The target is a DUF4254 domain-containing protein from Bacteroidota. Its binding site is mostly helical and mixes hydrophobic side chains with charged ones.

Target sequence: MYLHEEGKNDPLSSEPLQQKAMEILRLVRALHDAAQADDTDLTEDTELMMEREALDILMGNALLIPGKIRANIQVEAYWLRMENAVLIKRAAMEIQSMVHQLLFRHPDWQDYADMIIEEVEQFRGLFINWVGRFDSSIDPDDGWGLFDRNT

Starting sequence of the 93-residue minibinder: SVFDDDESWIDLLFVIAEAIEEKDKDIAIKAANVLIKVLKSAGYSVKVVEEIIDYLSGYLKKSEKYNKAVEDFKKTKDPEEFLEALKEVLKEL

The two are predicted to dock like this:
Amino acid sequence: MYLHEEGKNDPLSSEPLQQKAMEILRLVRALHDAAQADDTDLTEDTELMMEREALDILMGNALLIPGKIRANIQVEAYWLRMENAVLIKRAAMEIQSMVHQLLFRHPDWQDYADMIIEEVEQFRGLFINWVGRFDSSIDPDDGWGLFDRNT
Amino acid sequence: SVFDDDESWIDLLFVIAEAIEEKDKDIAIKAANVLIKVLKSAGYSVKVVEEIIDYLSGYLKKSEKYNKAVEDFKKTKDPEEFLEALKEVLKEL
């Protein structure tokens, strides 16, 4: 596993997909903060513990997306870039699903949820364009057959 | 999930770096909290902290508090102590 020692010079900081990922993360952080502020009197209720777990998973997915986009610059192999892209897609889809689940118990969070869902839809559009720029001729397949469509 | 991917600490480290550059203290601390949970779950590693130091020093080399935390880690080799000190450094963004 590789880390650049100088990190500061990563070329993707201006990439529109990365900017959108950070916008999603800021919205999720705002929801996560608001949810924590409302928990002042709560006890060890099973449903509350499950909700706290869901909020932490939501936050983890939102953190993972920009990290994996940045990691993608470290690889050239098409199959590796596509594997990272699949993980990014799944994290984005999970954000939407979990935000919908949270609305069941918290209809008052509708405005936050709507903003997050809309930003993920915009992310999907940018994501399609970003994946379309991968060079499918560089190591197109790892022998498992998932991404061997370059010819 | 972040706990099912043994490379997720690298993803989180990249987010911390992005947050430092943007001076987004709240995101940096949130990412650091998740990073600590991931590393604790995997078992703390001196080697991983050394890699974290190698990467983050490019972003935090002007912070005297960060430099103190790095020097302390060189003496103690205590990953948890370093990571908690890192969170305190990030609060000053």
């Amino acid at each position: 596993m590789y880390l650049h020692e100088e990190g500061k010079n990563d070329p993707l900081s201006s990439e529109p997909l990365q900017q959108k990922a950070m916008e999603i993360l800021r919205l999720v952080r705002a929801l996560h903060d608001a949810a924590q502020a409302d928990d002042t009197d709560l006890t060890e209720d099973t449903e509350l513990m499950m909700e706290r777990e869901a909020l932490d998973i939501l936050m983890g997915n939102a953190l993972l997306i920009p990290g994996k986009i940045r990691a993608n610059i470290q690889v050239e192999a098409y199959w590796l870039r596509m594997e990272n892209a699949v993980l990014i897609k799944r994290a984005a889809m999970e954000i939407q699903s979990m935000v919908h689940q949270l609305l069941f118990r918290h209809p008052d969070w509708q405005d936050y949820a709507d903003m997050i869902i809309e930003e993920v839809e915009q992310f999907r559009g940018l994501f399609i364009n970003w994946v379309g720029r991968f060079d499918s001729s560089i190591d197109p397949d790892d022998g498992w057959g998932l991404f061997d469509r370059n010819t | 999930s972040v706990f099912d991917d043994d490379e997720s600490w690298i993803d989180l480290l990249f987010v911390i770096a992005e947050a430092i550059e943007e001076k987004d203290k709240d995101i940096a601390i949130k990412a650091a909290n998740v990073l600590i949970k991931v590393l604790k779950s995997a078992g703390y590693s001196v080697k991983v902290v050394e890699e974290i130091i190698d990467y983050l020093s490019g972003y935090l080399k002007k912070s005297e508090k960060y430099n103190k935390a790095v020097e302390d880690f060189k003496k103690t080799k205590d990953p948890e102590e370093f990571l908690e000190a890192l969170k305190e450094v990030l609060k000053e963004l």

Every structure here, and every gain, loss or tie, is computed rather than measured. Each design makes swaps in the template, the best binder so far.

## Position 22

If lysine in place of Glu22 is tested, it should come out far behind the template. Glu22, on the binder's first helix, forms a salt bridge with target Arg26. Lysine presumably turns that attraction into repulsion, and the variant has no reliable placement on the target.

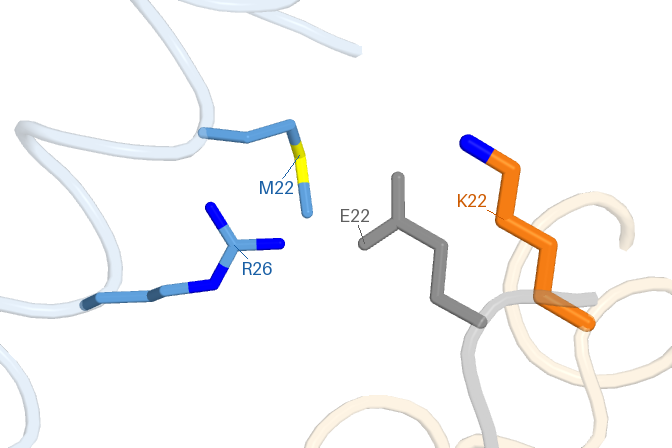
Lysine in place of Glu22 near target Met22 and Arg26, with the old side chain gray, the new one orange and target residues blue. Throughout, dashed lines are the polar contacts of just the one model drawn; some don't hold up in repeat predictions, and the text doesn't count them.

## Position 55

Predicted binding with tryptophan in place of Tyr55 worsens. This third-helix tyrosine rests against target His4. The larger ring may fit less well, but the new complex is too uncertain to tell.

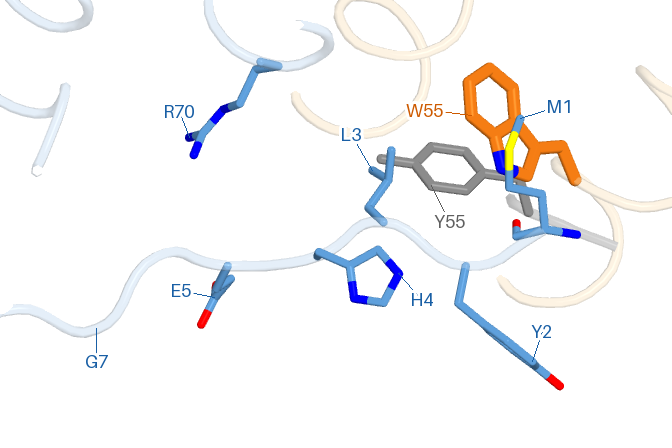
Tryptophan in place of Tyr55, with target Leu3, His4 and Arg70.

## Position 51

Per the model, leucine in place of Glu51 probably impairs recognition of the target severely. Glu51, on the binder's third helix, only grazes target Leu3, and the variant cannot be placed reliably. The contacts do not explain this loss.

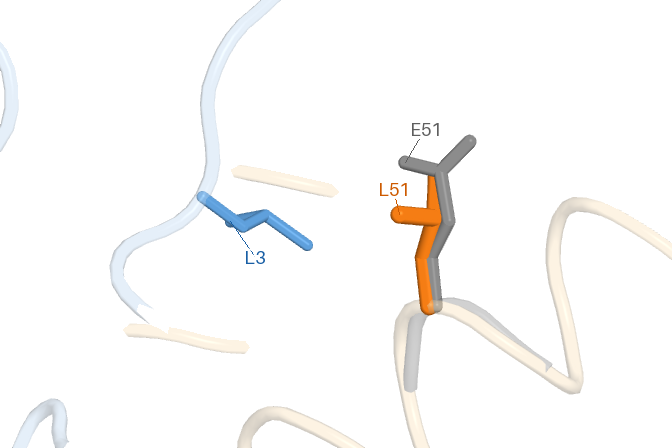
Leucine in place of Glu51, overlaid on the template's pose beside target Leu3.

## Positions 12 and 15

With glutamate in place of Leu12 and isoleucine in place of Val15, the computed result is a large loss in binding. Both original first-helix residues lie against target Leu63, and the valine also meets target Pro66. No dependable complex emerges. Burying a charge or crowding this hydrophobic patch could each be responsible.

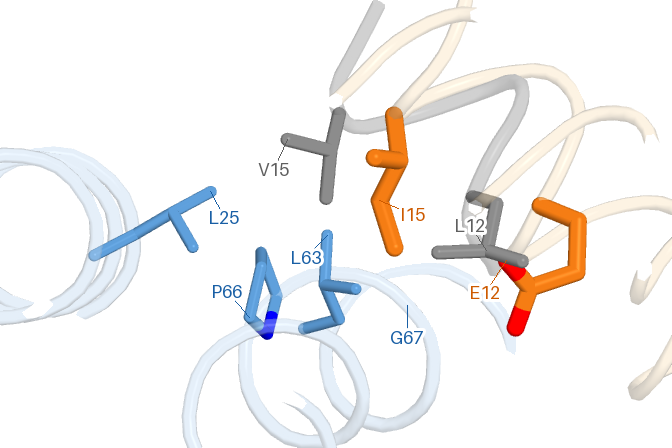
Glutamate in place of Leu12 and isoleucine in place of Val15, with target Leu63 and Pro66.

## Position 27

In this binder, tryptophan in place of Ile27 sharply reduces predicted binding. From the second helix, the isoleucine nestles against target Leu25 and Arg29. The variant's placement is uncertain, perhaps because a bulky ring cannot fit that space.

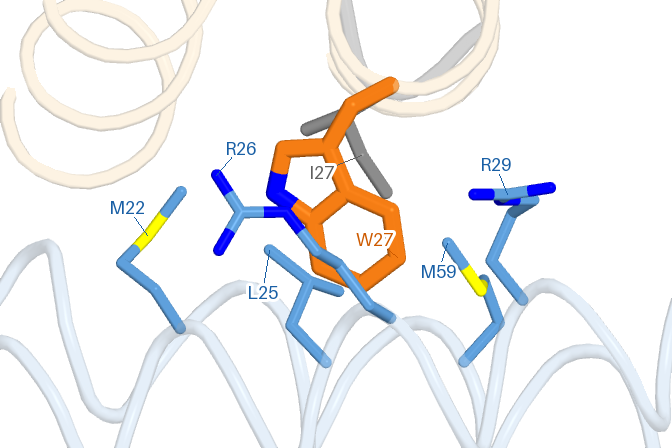
Tryptophan in place of Ile27, overlaid on the template's pose near target Leu25 and Arg29.

## Positions 21 and 24

Glutamine in place of Glu21 with phenylalanine in place of Asp24 is likely a major setback. The binder's first-helix Glu21 only skims target Arg70, while its loop residue Asp24 pairs with target Arg26. The variant finds no convincing fit. Losing that salt bridge is a plausible cause, though neither swap is tested alone.

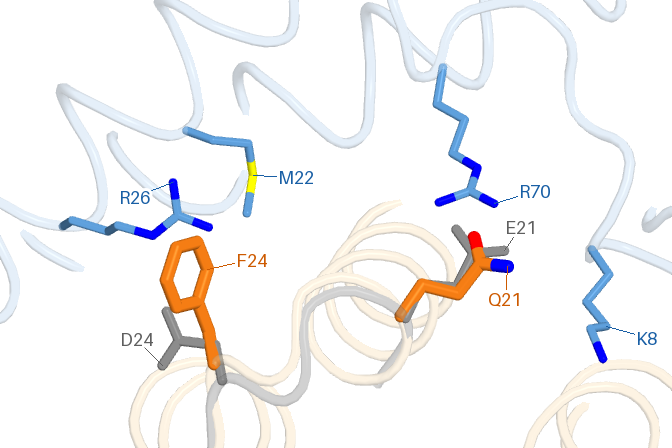
Glutamine in place of Glu21 and phenylalanine in place of Asp24, overlaid on the template's pose near target Arg26 and Arg70.

## Positions 54 and 55

If tyrosine in place of Asp54 and methionine in place of Tyr55 are tested together, they should come out behind the template. On the binder's third helix, Asp54 makes no lasting contact, whereas Tyr55 meets target His4. Removing that ring may matter, but the paired swaps and an uncertain complex leave the cause open. The starting design remains the template.

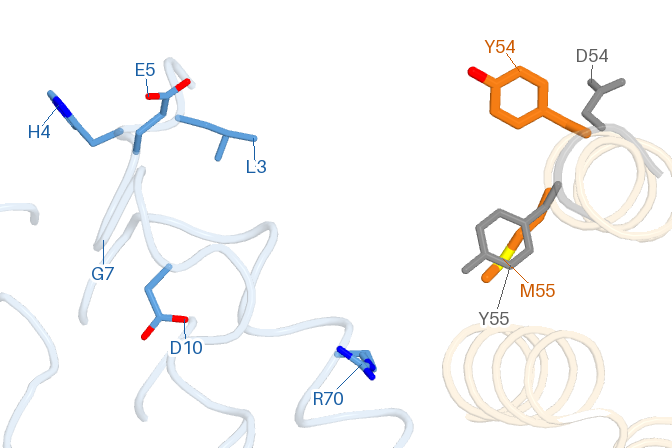
Tyrosine in place of Asp54 and methionine in place of Tyr55, with target Leu3 and His4.

## Positions 2 and 11

Predicted binding with proline in place of Val2 and tyrosine in place of Asp11 improves greatly. In the binder's opening loop, valine touches target Gly60 and Leu64, while proline keeps only the glycine contact. On the first helix, tyrosine retains aspartate's contacts with target Gly67 and Lys68, trades the salt bridge to that lysine for a hydrogen bond, and reaches target Ala71.

The ring may cover more surface and proline may stiffen the loop, but the binder also shifts, and neither swap can take sole credit. Both enter the template.

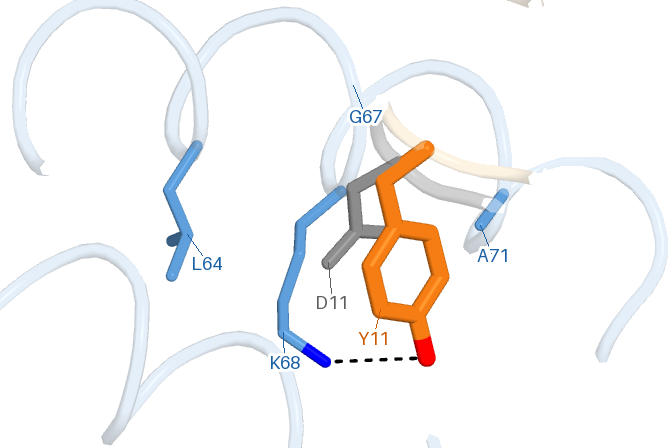
Tyrosine in place of Asp11, with target Gly67, Lys68 and Ala71.

## Position 14

Per the model, tyrosine in place of Phe14 probably impairs recognition badly. The first-helix phenylalanine lies against target Arg70 and Ala71. Tyrosine keeps both, adds target Leu3 and Gly67, and hydrogen-bonds to the backbone of target Tyr2 and Leu3. Binder Trp9, Ile10 and Tyr11 also gain contacts. None of this explains the loss: more contacts need not mean a better design.

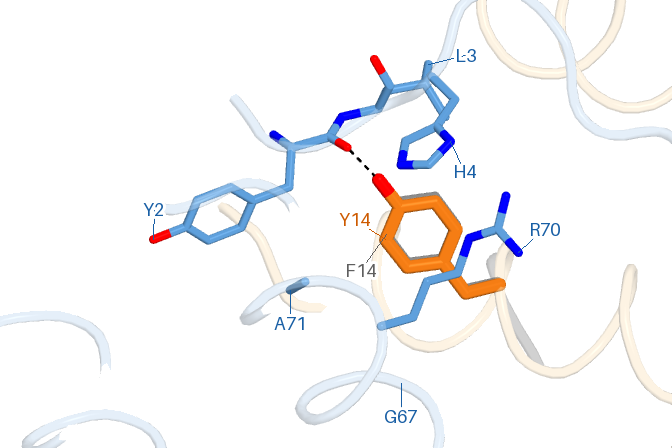
Tyrosine in place of Phe14, with target Tyr2, Leu3, Arg70 and Ala71.

## Positions 3 and 11

For lysine in place of Phe3 and serine in place of Tyr11, the computed result is a large loss in binding. The loop phenylalanine covers target Gly60, Leu63 and Leu64, whereas lysine holds no stable contact. Serine keeps target Gly67 but loses Lys68 and Ala71, and the binder moves. Removing both rings probably strips away useful packing.

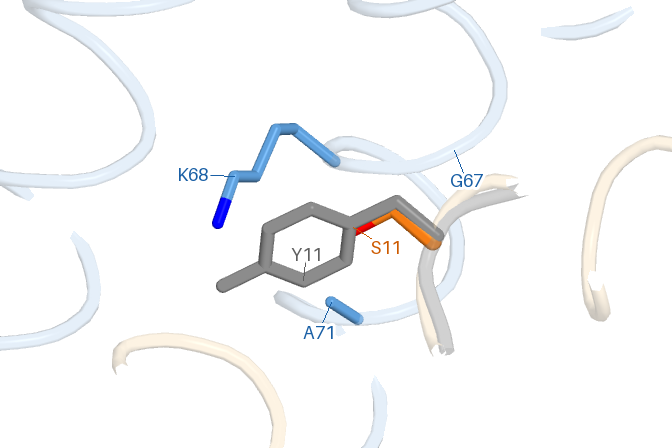
Serine in place of Tyr11, with target Gly67, Lys68 and Ala71.

## Positions 2 and 27

In this binder, arginine in place of Pro2 with glutamine in place of Ile27 greatly reduces predicted binding. The proline touches target Gly60, and the isoleucine meets target Leu25, Arg26 and Arg29. No trustworthy arrangement emerges afterward. Either polar replacement could disrupt nonpolar packing, to which even an arginine's carbon chain can contribute.

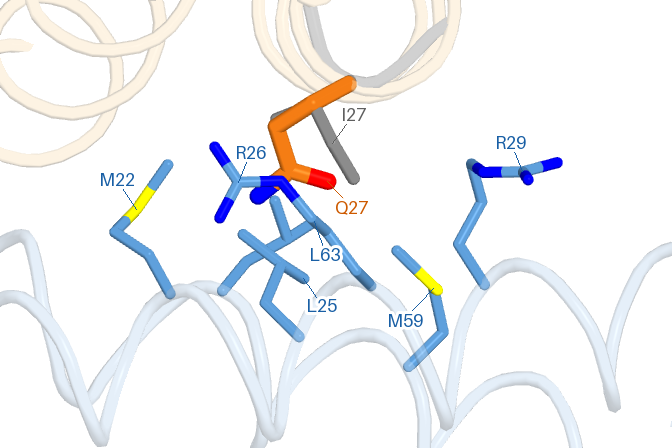
Glutamine in place of Ile27, overlaid on the template's pose near target Leu25, Arg26 and Arg29.

## Position 55

Arginine in place of Tyr55 is likely a major setback. In this template the tyrosine leans on target Met1, while arginine finds no steady partner. As with tryptophan and methionine, the replacement may lack the shape this position needs.

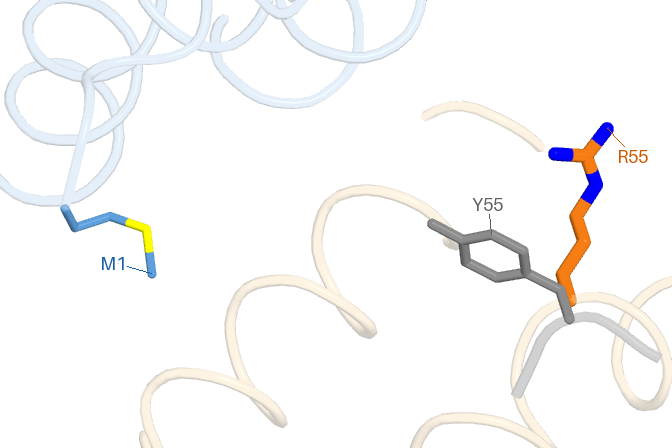
Arginine in place of Tyr55, with target Met1.

## Position 30

If glutamate in place of Lys30 is tested, it should come out ahead of the template. The second-helix lysine forms a hydrogen bond to target His32 and a salt bridge with target Asp33. Glutamate exchanges these for a salt bridge with target Arg29, while still resting against that arginine and target Met59. An acid may better suit this arginine-rich stretch, and the swap is kept.

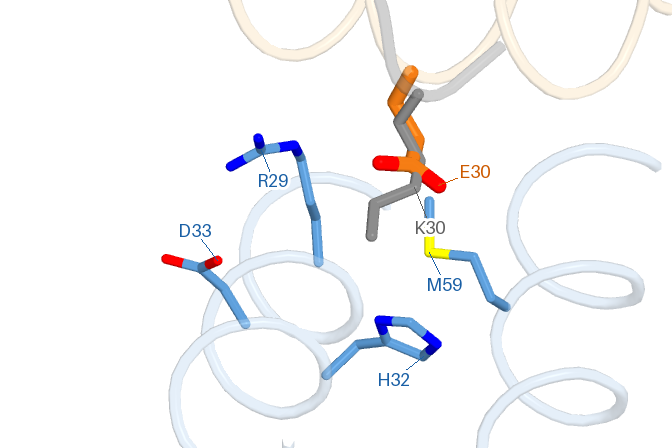
Glutamate in place of Lys30, with target Arg29, His32, Asp33 and Met59.

## Position 15

Predicted binding with phenylalanine in place of Val15 worsens sharply. Valine tucks against target Leu63 and Pro66, where a ring probably has too little room. The variant settles into no clear pose.

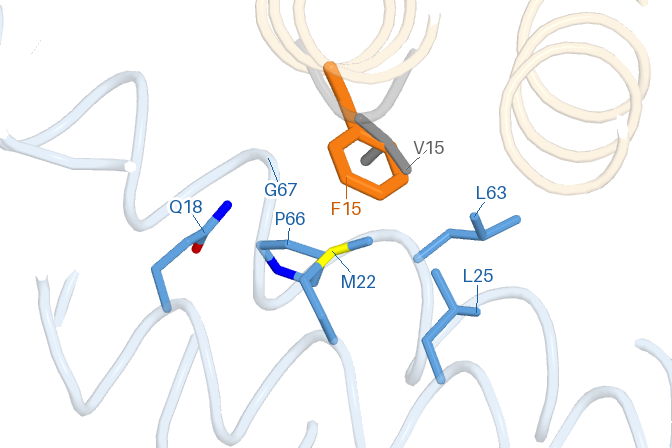
Phenylalanine in place of Val15, with target Leu63, Pro66 and Gly67.

## Position 15 again

Per the model, threonine in place of Val15 probably enhances recognition. Nearly the same size as valine, threonine keeps the contact with target Pro66 and hydrogen-bonds to the backbone of target Leu63 and Gly67. Binder Pro2 now reaches target Ile57 and binder Leu12 reaches target Leu64, although binder Tyr11 loses its hydrogen bond. Adding polar bonds without bulk may explain the gain. Threonine joins the template.

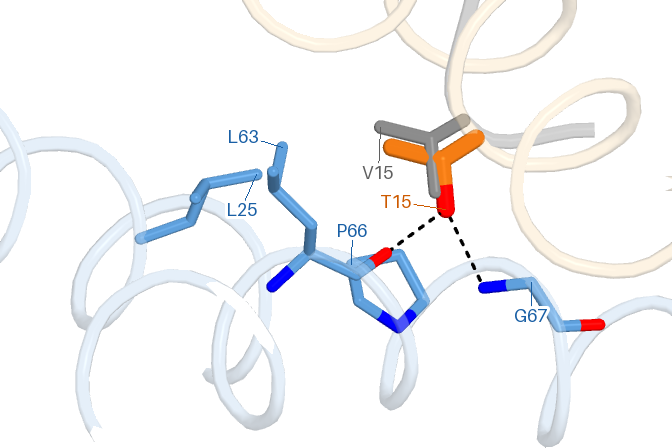
Threonine in place of Val15, with target Leu63, Pro66 and Gly67.

## Positions 14 and 59

For tyrosine in place of Phe14 with lysine in place of Tyr59, computed binding is about level with the template. Either ring at binder position 14 meets target Gly67, Arg70 and Ala71. On the third helix, lysine replaces a hydrogen bond to target Arg70 with a nearby like charge, while binder Ala17 gains contact with that arginine.

Why tyrosine at position 14 is tolerated here is unclear, since both the template and the accompanying swap differ from before. Neither swap is kept.

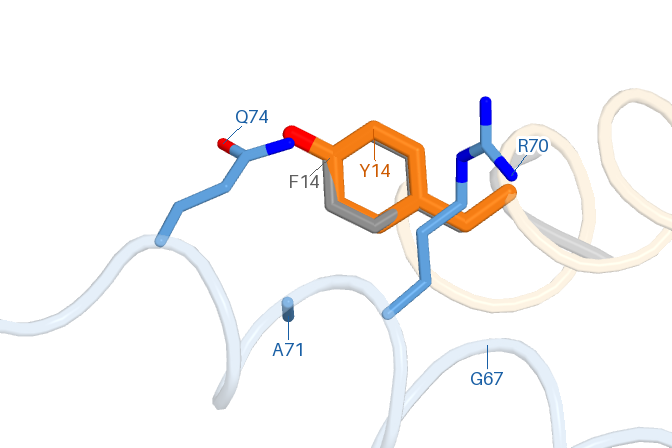
Tyrosine in place of Phe14, with target Gly67, Arg70 and Ala71.

## Position 61

In this binder, asparagine in place of Lys61 does not appreciably alter predicted binding. Neither side chain steadily engages the target from this loop, which probably explains the tie. The template keeps lysine.

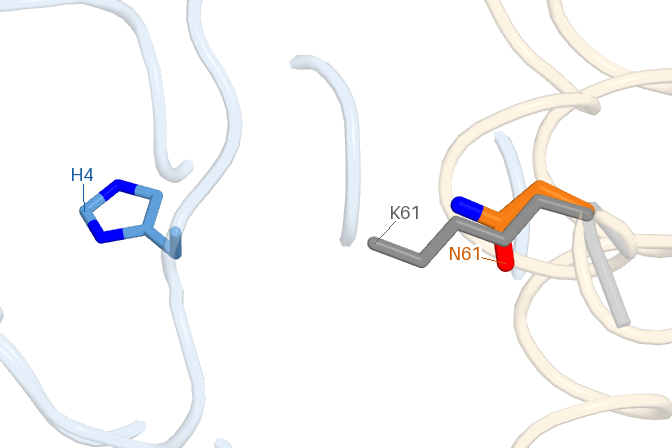
Asparagine in place of Lys61, with target His4.

## Position 26

Glutamate in place of Asp26 is likely a wash. Either acid lies against target Arg29 from the second helix, although binder Glu30 loses its salt bridge to that arginine after the swap. The similar chemistry may account for the tie, and aspartate stays.

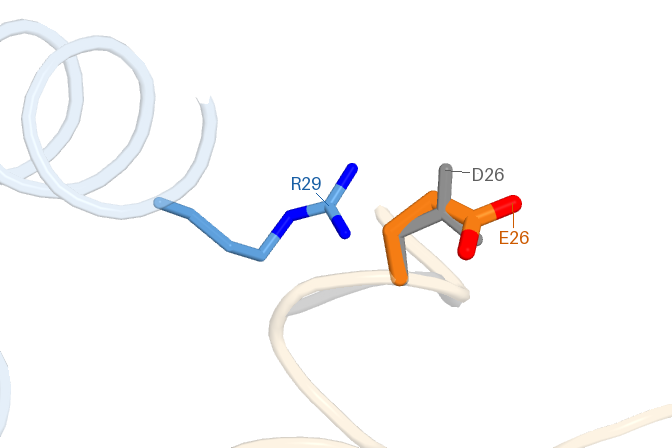
Glutamate in place of Asp26, with target Arg29.

## What the target wants

The best design carries Pro2, Tyr11, Thr15 and Glu30. Its interface is modelled with confidence, and it is predicted to bind far better than the start.

Final sequence: SPFDDDESWIYLLFTIAEAIEEKDKDIAIEAANVLIKVLKSAGYSVKVVEEIIDYLSGYLKKSEKYNKAVEDFKKTKDPEEFLEALKEVLKEL

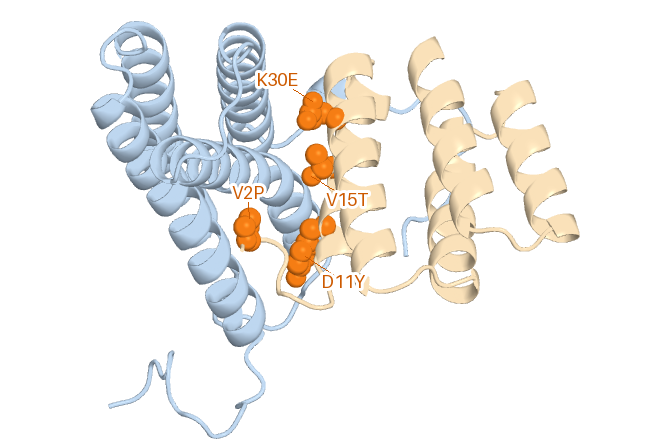
The final complex, with the target pale blue, the binder pale orange and side chains that differ from the start as orange spheres.

The predictions favor close packing along the target helix from Gly60 to Ala71. The binder supplies aromatic rings at positions 3, 11 and 14 and leucine at 12, with proline at 2 accompanying the tyrosine at 11. Binder position 15 does best with a small side chain that can hydrogen-bond to the target backbone. Isoleucine at 27 and tyrosine at 55 outperform every design that replaces them.

Around that core, the predictions favor acids facing the target's arginines: binder Glu22 and Asp24 for Arg26, and binder Glu30 for Arg29. Binder Glu18 and Glu21 similarly pair with target Arg70, though neither is tested alone. The predictions argue against a positive charge at binder position 22, bulky rings at 15 or 27, and trading hydrophobic contacts for charged side chains. They also favor keeping binder Glu51, despite how little of the target it touches.